Biochemist: The target is a LysR family transcriptional regulator from Psychrobacter, possibly just one domain of it: MLDELIKIDIKTLRSFMAIVECQGVTAAQSRLNVTTSVISGHLTHLEDRLGMTLCHRGRAGFKLTEDGAAVYEACLSFTEAVASFQHQLHYIRQLDSVRGGHIRLCLIDQMPTLFL

The starting binder is a nanobody: QVQLVESGGGPVEAGGSLRLSCAASGRNINLYAIAWFRQAPGKEREFLSVLDWSDGSTSIADSVKGRFTMSRDPAKITVYLQMNGLKPEDTAVYYCAALLKNVDRDTYDARIFRDWGQGTQVTVSS

Co-folded model of the target and the binder:
């Protein structure tokens, strides 16, 4: 599972999500603080990696393909999982930052359920 | 990803009216269209109406045009289906569903919707 995830560049997922949420490459530029050329390159790289066309870009505006809609929903699920993981790591680091004190092991021992 | 909860179903006499509610929640609701479907016993899910959440615009299926209208309350993040002139043929489980808007698609087929509510039963007696 992690080996397959390492093959997908997270920057390209981030750019794709911004394109969808901002409804276009140009609109996503300010959110990501990169050029439209960089964002378009990320989209192309992601599409090549997945073997899918995710969206149509043109003068008529932004549209997702059905594959693009499915991938965006998958990206939402992935970011929820990453956020949960990061929250757990942050909590562990807060306990670790209290290590100057003697109660750190007691708190860890009292939380075998990882629940607040 | 949008969570959807329908309510307002129940028994009603023919010729009567009913208003269904669909409470929505989730990230980036402005990216979504919310639709009403119904499923009569032994039948496929039938598209009824769709609302673009970002501007509130609606489209109604020809089969119910003139009797059903769709609307929203942005403050409650809720869409409504107002059903007037109800007939026994309108007896079905009514579902709301959500999909991303701005997708290149030809029709509103139930199979393209990824987020569904649990459904609410409407029963129209003669």
């Amino acid at each position: 599972m992690l080996d397959e995830l390492i093959k997908i560049d997270i920057k390209t997922l981030r750019s794709f999500m911004a394109i969808v949420e901002c409804q276009g490459v140009t609109a996503a530029q300010s959110r990501l603080n990169v050029t439209t050329s960089v964002i378009s390159g990320h989209l192309t790289h992601l599409e090549d990696r997945l073997g899918m066309t995710l969206c149509h870009r043109g003068r008529a505006g932004f549209k997702l393909t059905e594959d693009g809609a499915a991938v965006y929903e998958a990206c939402l699920s992935f970011t929820e999982a990453v956020a949960s993981f990061q929250h757990q790591l942050h909590y562990i680091r807060q306990l670790d930052s209290v290590r100057g004190g003697h109660i750190r092991l007691c708190l860890i021992d009292q939380m075998p359920t990882l629940f607040l | 990803q949008v969570q959807l909860v329908e309510s307002g179903g129940g028994p009603v006499e023919a010729g009567g009216s009913l208003r269904l509610s669909c409470a929505a929640s989730g990230r980036n609701i402005n990216l979504y269209a919310i639709a009403w479907f119904r499923q009569a016993p032994g039948k496929e899910r039938e598209f009824l109406s769709v609302l673009d959440w970002s501007d509130g615009s609606t489209s109604i299926a020809d089969s119910v045009k003139g009797r059903f209208t769709m609307s929203r309350d942005p403050a409650k993040i809720t869409v409504y289906l107002q059903m007037n002139g109800l007939k026994p043929e309108d007896t079905a489980v009514y579902y709301c569903a959500a999909l991303l808007k701005n997708v290149d698609r030809d029709t509103y087929d139930a199979r393209i919707f990824r987020d569904w509510g649990q459904g609410t039963q409407v029963t129209v007696s003669s």

Where does it sit?

Structural biologist: Against target helices carrying Glu21, Glu66, Ala69, Tyr72 and Glu73, a loop residue, Gln23, and a strand running from Phe62 to Leu64. The nanobody mainly uses its CDR1 and CDR3 loops. Numbering is sequential along each chain and follows no antibody scheme. Every structure and binding outcome here is a computed prediction, not a measurement.

Biochemist: What does Arg114→Tyr do in CDR3?

Structural biologist: It is predicted to be harmless, with no gain. Arginine rests against target Ala70, and tyrosine reaches Glu73 too. Binder Asn102 gains a hydrogen bond to the target's Phe62 backbone, while binder Leu100 loses touch with Glu73. The starting design remains the running best.

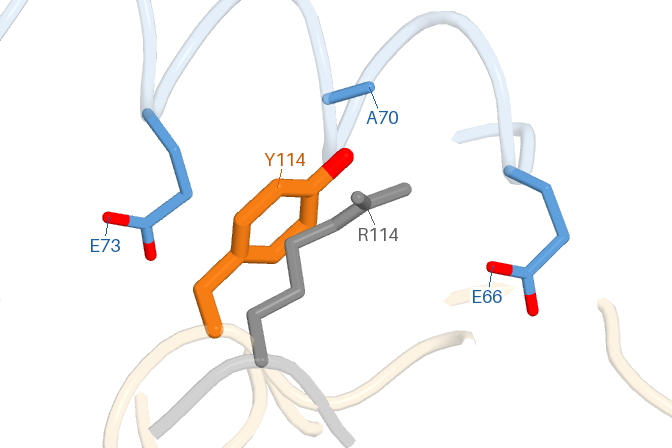
Arg114→Tyr near target Glu66, Ala70 and Glu73, with the old side chain gray, the new one orange and target residues blue. The close-ups each come from a single predicted structure, whose polar contacts are dashed; a bond that most other predictions lack is treated as absent in the text.

Biochemist: And Lys101→Pro, in the same loop?

Structural biologist: That is predicted to be harmful, so it is dropped. Lysine only grazes target Gln23, yet the mutant cannot be placed reliably. Proline restricts the backbone and may distort its neighbors.

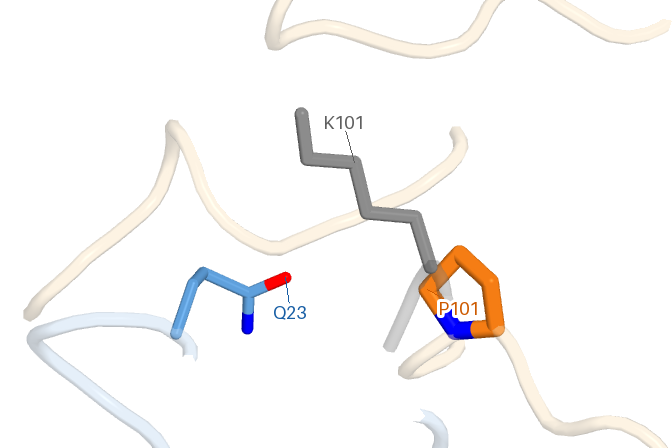
Lys101→Pro beside target Gln23.

Biochemist: What about Ile112→Lys, further along CDR3?

Structural biologist: The prediction is harmless but no better, so isoleucine stays. It has no consistent target contact, whereas lysine lies against target Glu66, as binder Arg105 now does. Bringing another positive charge near that acid is apparently not enough.

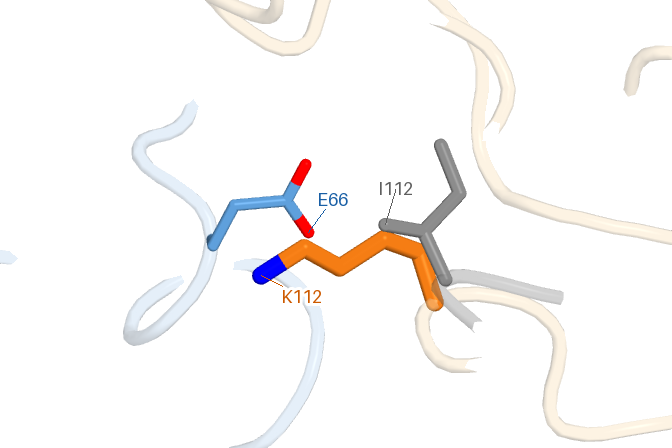
Ile112→Lys beside target Glu66.

Biochemist: How does Tyr32→Ser fare in CDR1?

Structural biologist: It is predicted to be very harmful. Tyrosine hydrogen-bonds to target Glu73, and serine is probably too short to reach. That is an inference, since the mutant has no trustworthy pose.

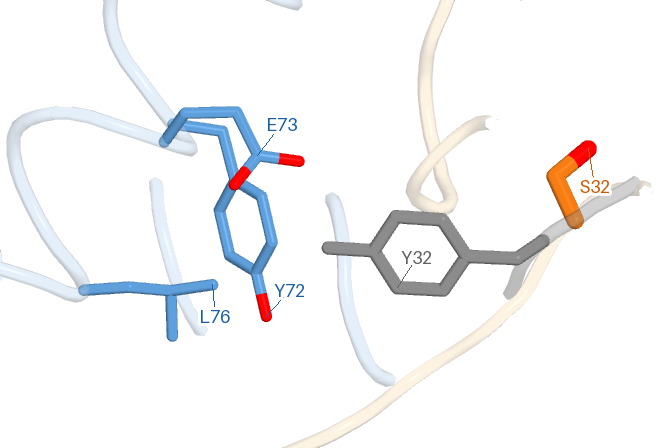
Tyr32→Ser laid onto the earlier design's pose, with target Tyr72, Glu73 and Leu76.

Biochemist: Suppose CDR3 takes Leu100→Arg and Val103→Leu together?

Structural biologist: The pair comes out as very harmful in the prediction. Leu100 normally nestles against target Ala69, Tyr72 and Glu73, and Val103 against target Leu64 and Glu66. Added charge or bulk could spoil that fit, but the mutant's placement is uncertain and neither edit can be blamed alone.

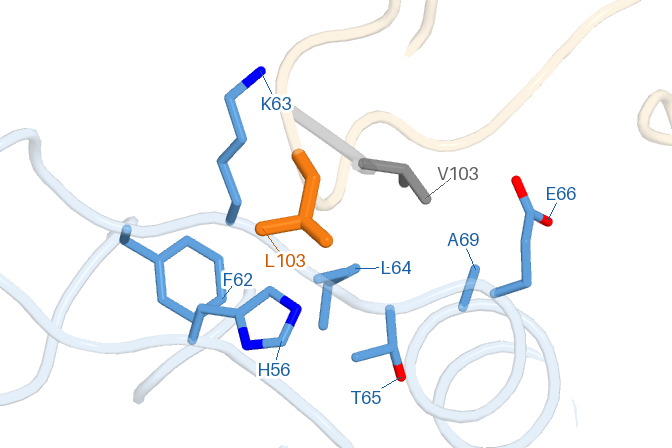
Val103→Leu laid onto the earlier design's pose, with target residues including Leu64, Thr65 and Glu66.

Biochemist: And Thr107→Asn with Arg111→Lys?

Structural biologist: They are predicted to be harmless, without benefit, and are not kept. Neither CDR3 position steadily touches the target before or after, which may explain the indifference.

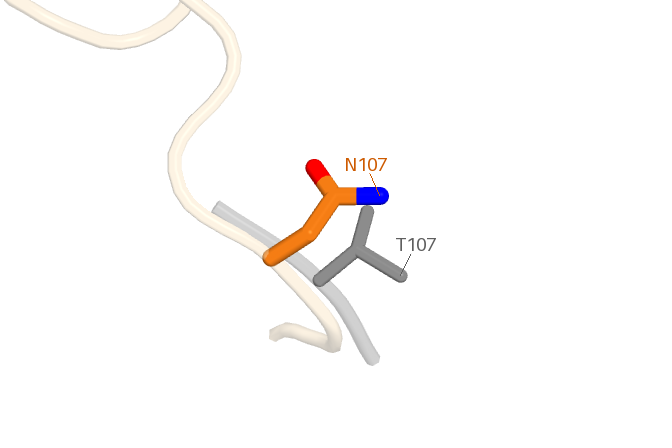
Thr107→Asn, with no target residue close enough to draw.

Biochemist: What happens with Asp104→Arg in CDR3?

Structural biologist: A strongly harmful effect is predicted. Aspartate leans on target His56, and its backbone hydrogen-bonds to that of target Leu64. No dependable pose emerges for the mutant, but a longer, oppositely charged side chain might upset this pairing with the strand.

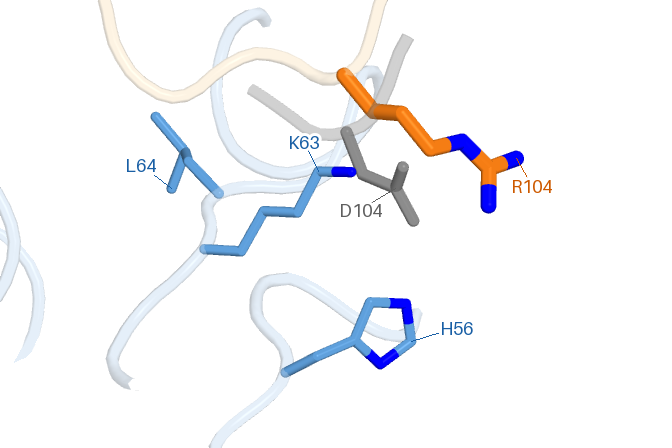
Asp104→Arg with target His56, Lys63 and Leu64.

Biochemist: What about Leu100→Pro by itself?

Structural biologist: It is predicted to be harmful, and the starting design still stands. The new contacts cannot be read reliably. Proline presumably cannot match leucine's reach toward target Ala69 and Tyr72, and may also bend the loop.

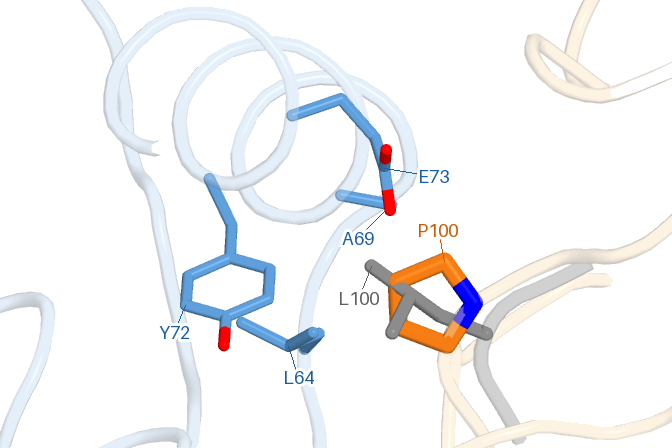
Leu100→Pro with target Leu64, Ala69, Tyr72 and Glu73.

Biochemist: And Asp115→Tyr, at the end of CDR3?

Structural biologist: This edit is predicted to be helpful. Aspartate puts a negative charge near target Glu73, while tyrosine packs against that glutamate and hydrogen-bonds to it. Replacing repulsion with a favorable contact plausibly explains the gain, even though binder Arg27 loses its salt bridge to target Glu21. Arg27 also leaves the like charge of target Arg31. This mutant becomes the running best.

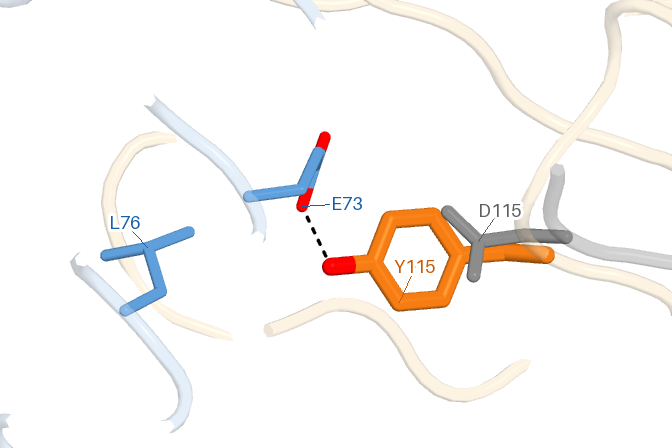
Asp115→Tyr with target Glu73 and Leu76.

Biochemist: On that background, what do Ile112→Leu and Arg114→Tyr do?

Structural biologist: Together they are predicted to be helpful, and both carry forward. Leucine meets target Glu66, which isoleucine does not steadily do. Tyrosine keeps the packing against target Glu73 but gives up the salt bridge that arginine makes in this background.

Binder Asn102 gains contacts with target Phe62 and Lys63, and binder Val103 with Thr65, while binder Asn28 and Leu100 release target Glu21 and Glu73, respectively. CDR3 may be settling more closely along the strand, though neither edit is isolated here.

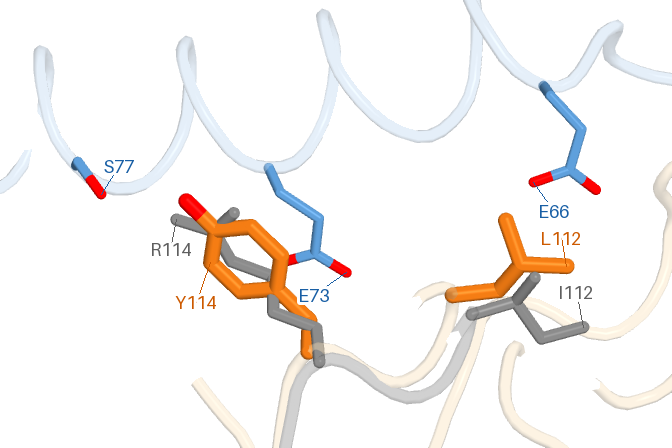
Ile112→Leu and Arg114→Tyr with target Glu66, Glu73 and Ser77.

Biochemist: How about Lys101→Ala?

Structural biologist: Helpful, by the prediction, so it joins the running best. Neither residue holds a steady target contact here, so the contacts do not explain the gain. It does suggest that proline's earlier cost comes from its backbone constraint rather than from losing lysine.

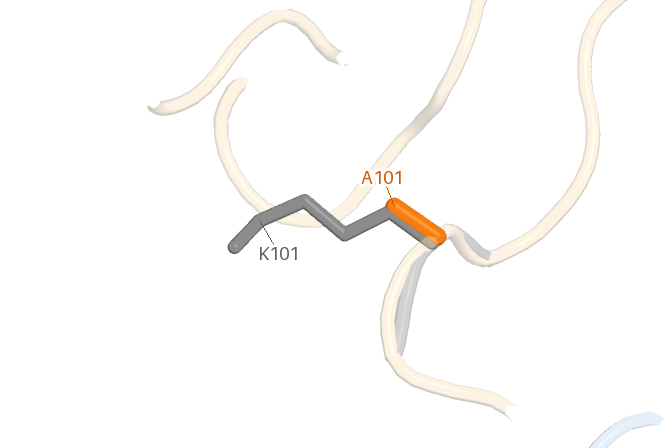
Lys101→Ala, with no target residue near enough to show.

Biochemist: And Thr107→Gly?

Structural biologist: It is predicted to be harmless but no improvement, so threonine stays. Neither residue engages the target consistently, and a new touch between binder Tyr114 and target Ala70 makes no evident difference.

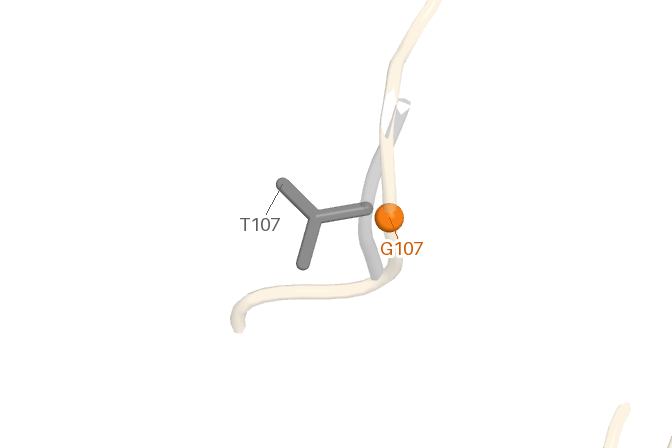
Thr107→Gly, with no target residue within drawing range.

Biochemist: What does Asn102→Gly do in CDR3?

Structural biologist: The prediction marks it as harmful. Asparagine hydrogen-bonds to target Gln23, Lys63 and the Phe62 backbone, and packs against the first two. Glycine retains only the backbone pairing with target Leu64, so the side chain's polar network appears to matter.

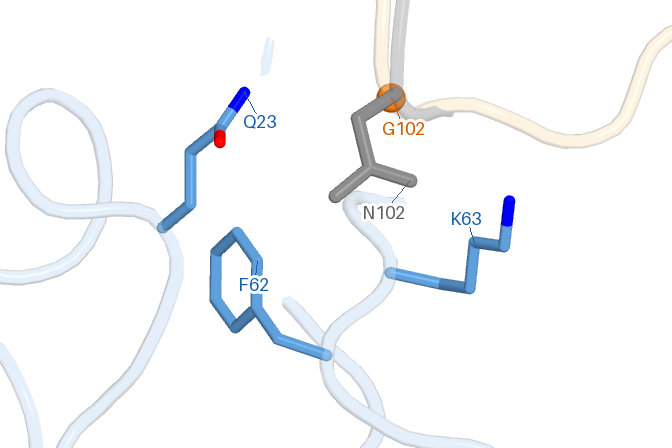
Asn102→Gly with target Gln23, Phe62 and Lys63.

Biochemist: And next door, Val103→Arg?

Structural biologist: That is predicted to be harmful. Valine fits against target Leu64, Thr65 and Glu66. Arginine trades this for a salt bridge to Glu66, while binder Arg105 loses its own. The mutant seems to sacrifice packing merely to move a bridge, and new contacts between binder Asp104 and target His56 do not compensate.

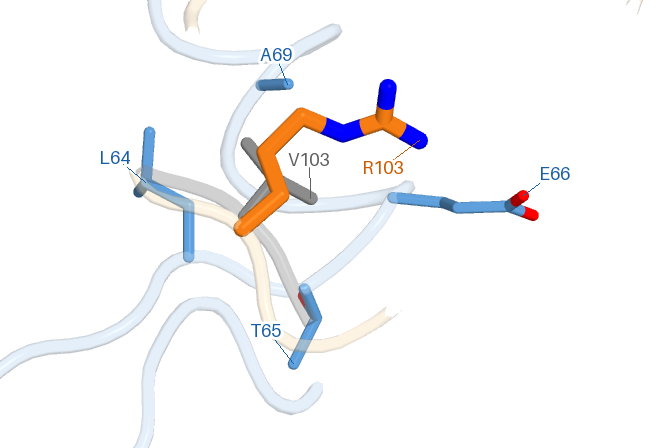
Val103→Arg with target Leu64, Thr65, Glu66 and Ala69.

Biochemist: What about Tyr114→Lys?

Structural biologist: It is expected to be harmless, leaving the running best unchanged. Both side chains lie against target Glu73, so an aromatic ring seems unnecessary here.

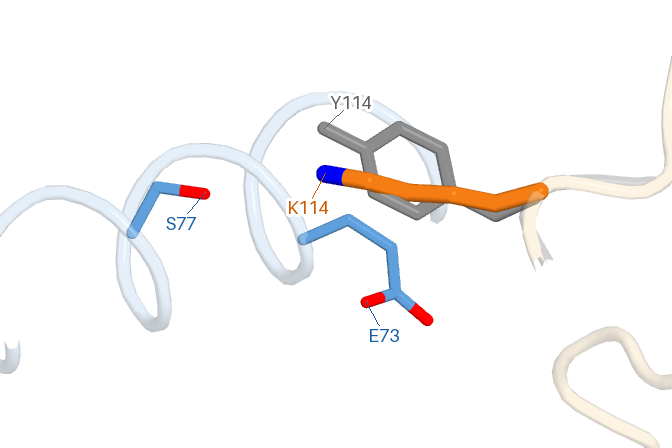
Tyr114→Lys with target Glu73 and Ser77.

Biochemist: And Val103→Lys combined with Tyr114→His?

Structural biologist: That mutant is predicted to be very harmful. Histidine still contacts target Glu73, but lysine loses valine's packing and only brushes target Ala60. Binder Asn102 also loses its hydrogen bonds to target Gln23 and Phe62 and its packing on Lys63. Given the arginine result, position 103 is the likelier cause, though the pair cannot prove it.

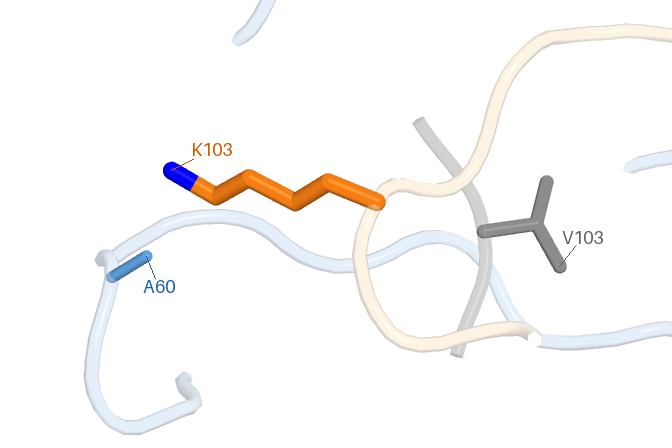
Val103→Lys near target Ala60, with the old binder laid onto the new pose.

Biochemist: Which design is best overall?

Structural biologist: The one carrying Lys101→Ala, Ile112→Leu, Arg114→Tyr and Asp115→Tyr. Its predicted binding is far better than the starting design's, with moderate confidence in the modeled interface. Its sequence is: QVQLVESGGGPVEAGGSLRLSCAASGRNINLYAIAWFRQAPGKEREFLSVLDWSDGSTSIADSVKGRFTMSRDPAKITVYLQMNGLKPEDTAVYYCAALLANVDRDTYDARLFYYWGQGTQVTVSS

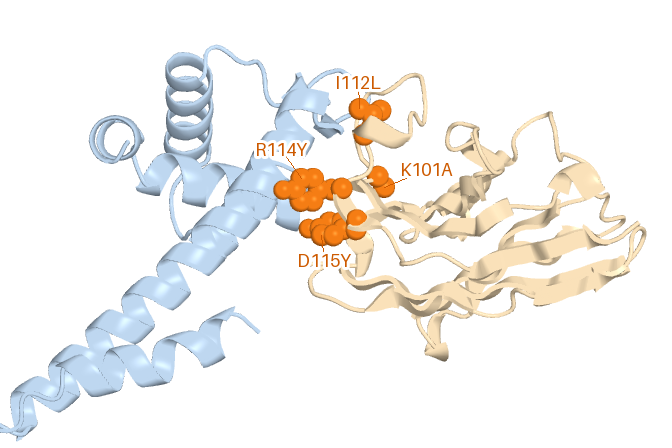
The whole final complex, with the target pale blue, the binder pale orange and side chains that differ from the start as orange spheres.

Biochemist: So what does this target want from a binder?

Structural biologist: The predictions favor a CDR3 that pairs its backbone with target Leu64, with Asn102 supplying hydrogen bonds, compact Val103 supplying packing, Asp104 retained and Arg105 bridging to target Glu66. Along the helix, they favor hydrophobic Leu100 against target Ala69 and Tyr72, and binder tyrosines at 32 and 115 to hydrogen-bond with target Glu73.

They also prefer alanine at binder position 101 and the Leu112 and Tyr114 combination, although 114 and 107 tolerate some variety. They disfavor proline at 100 or 101, cutting back the side chain at 32 or 102, an acid at 115, and long positive side chains at 103 or 104, however inviting the target's glutamates look.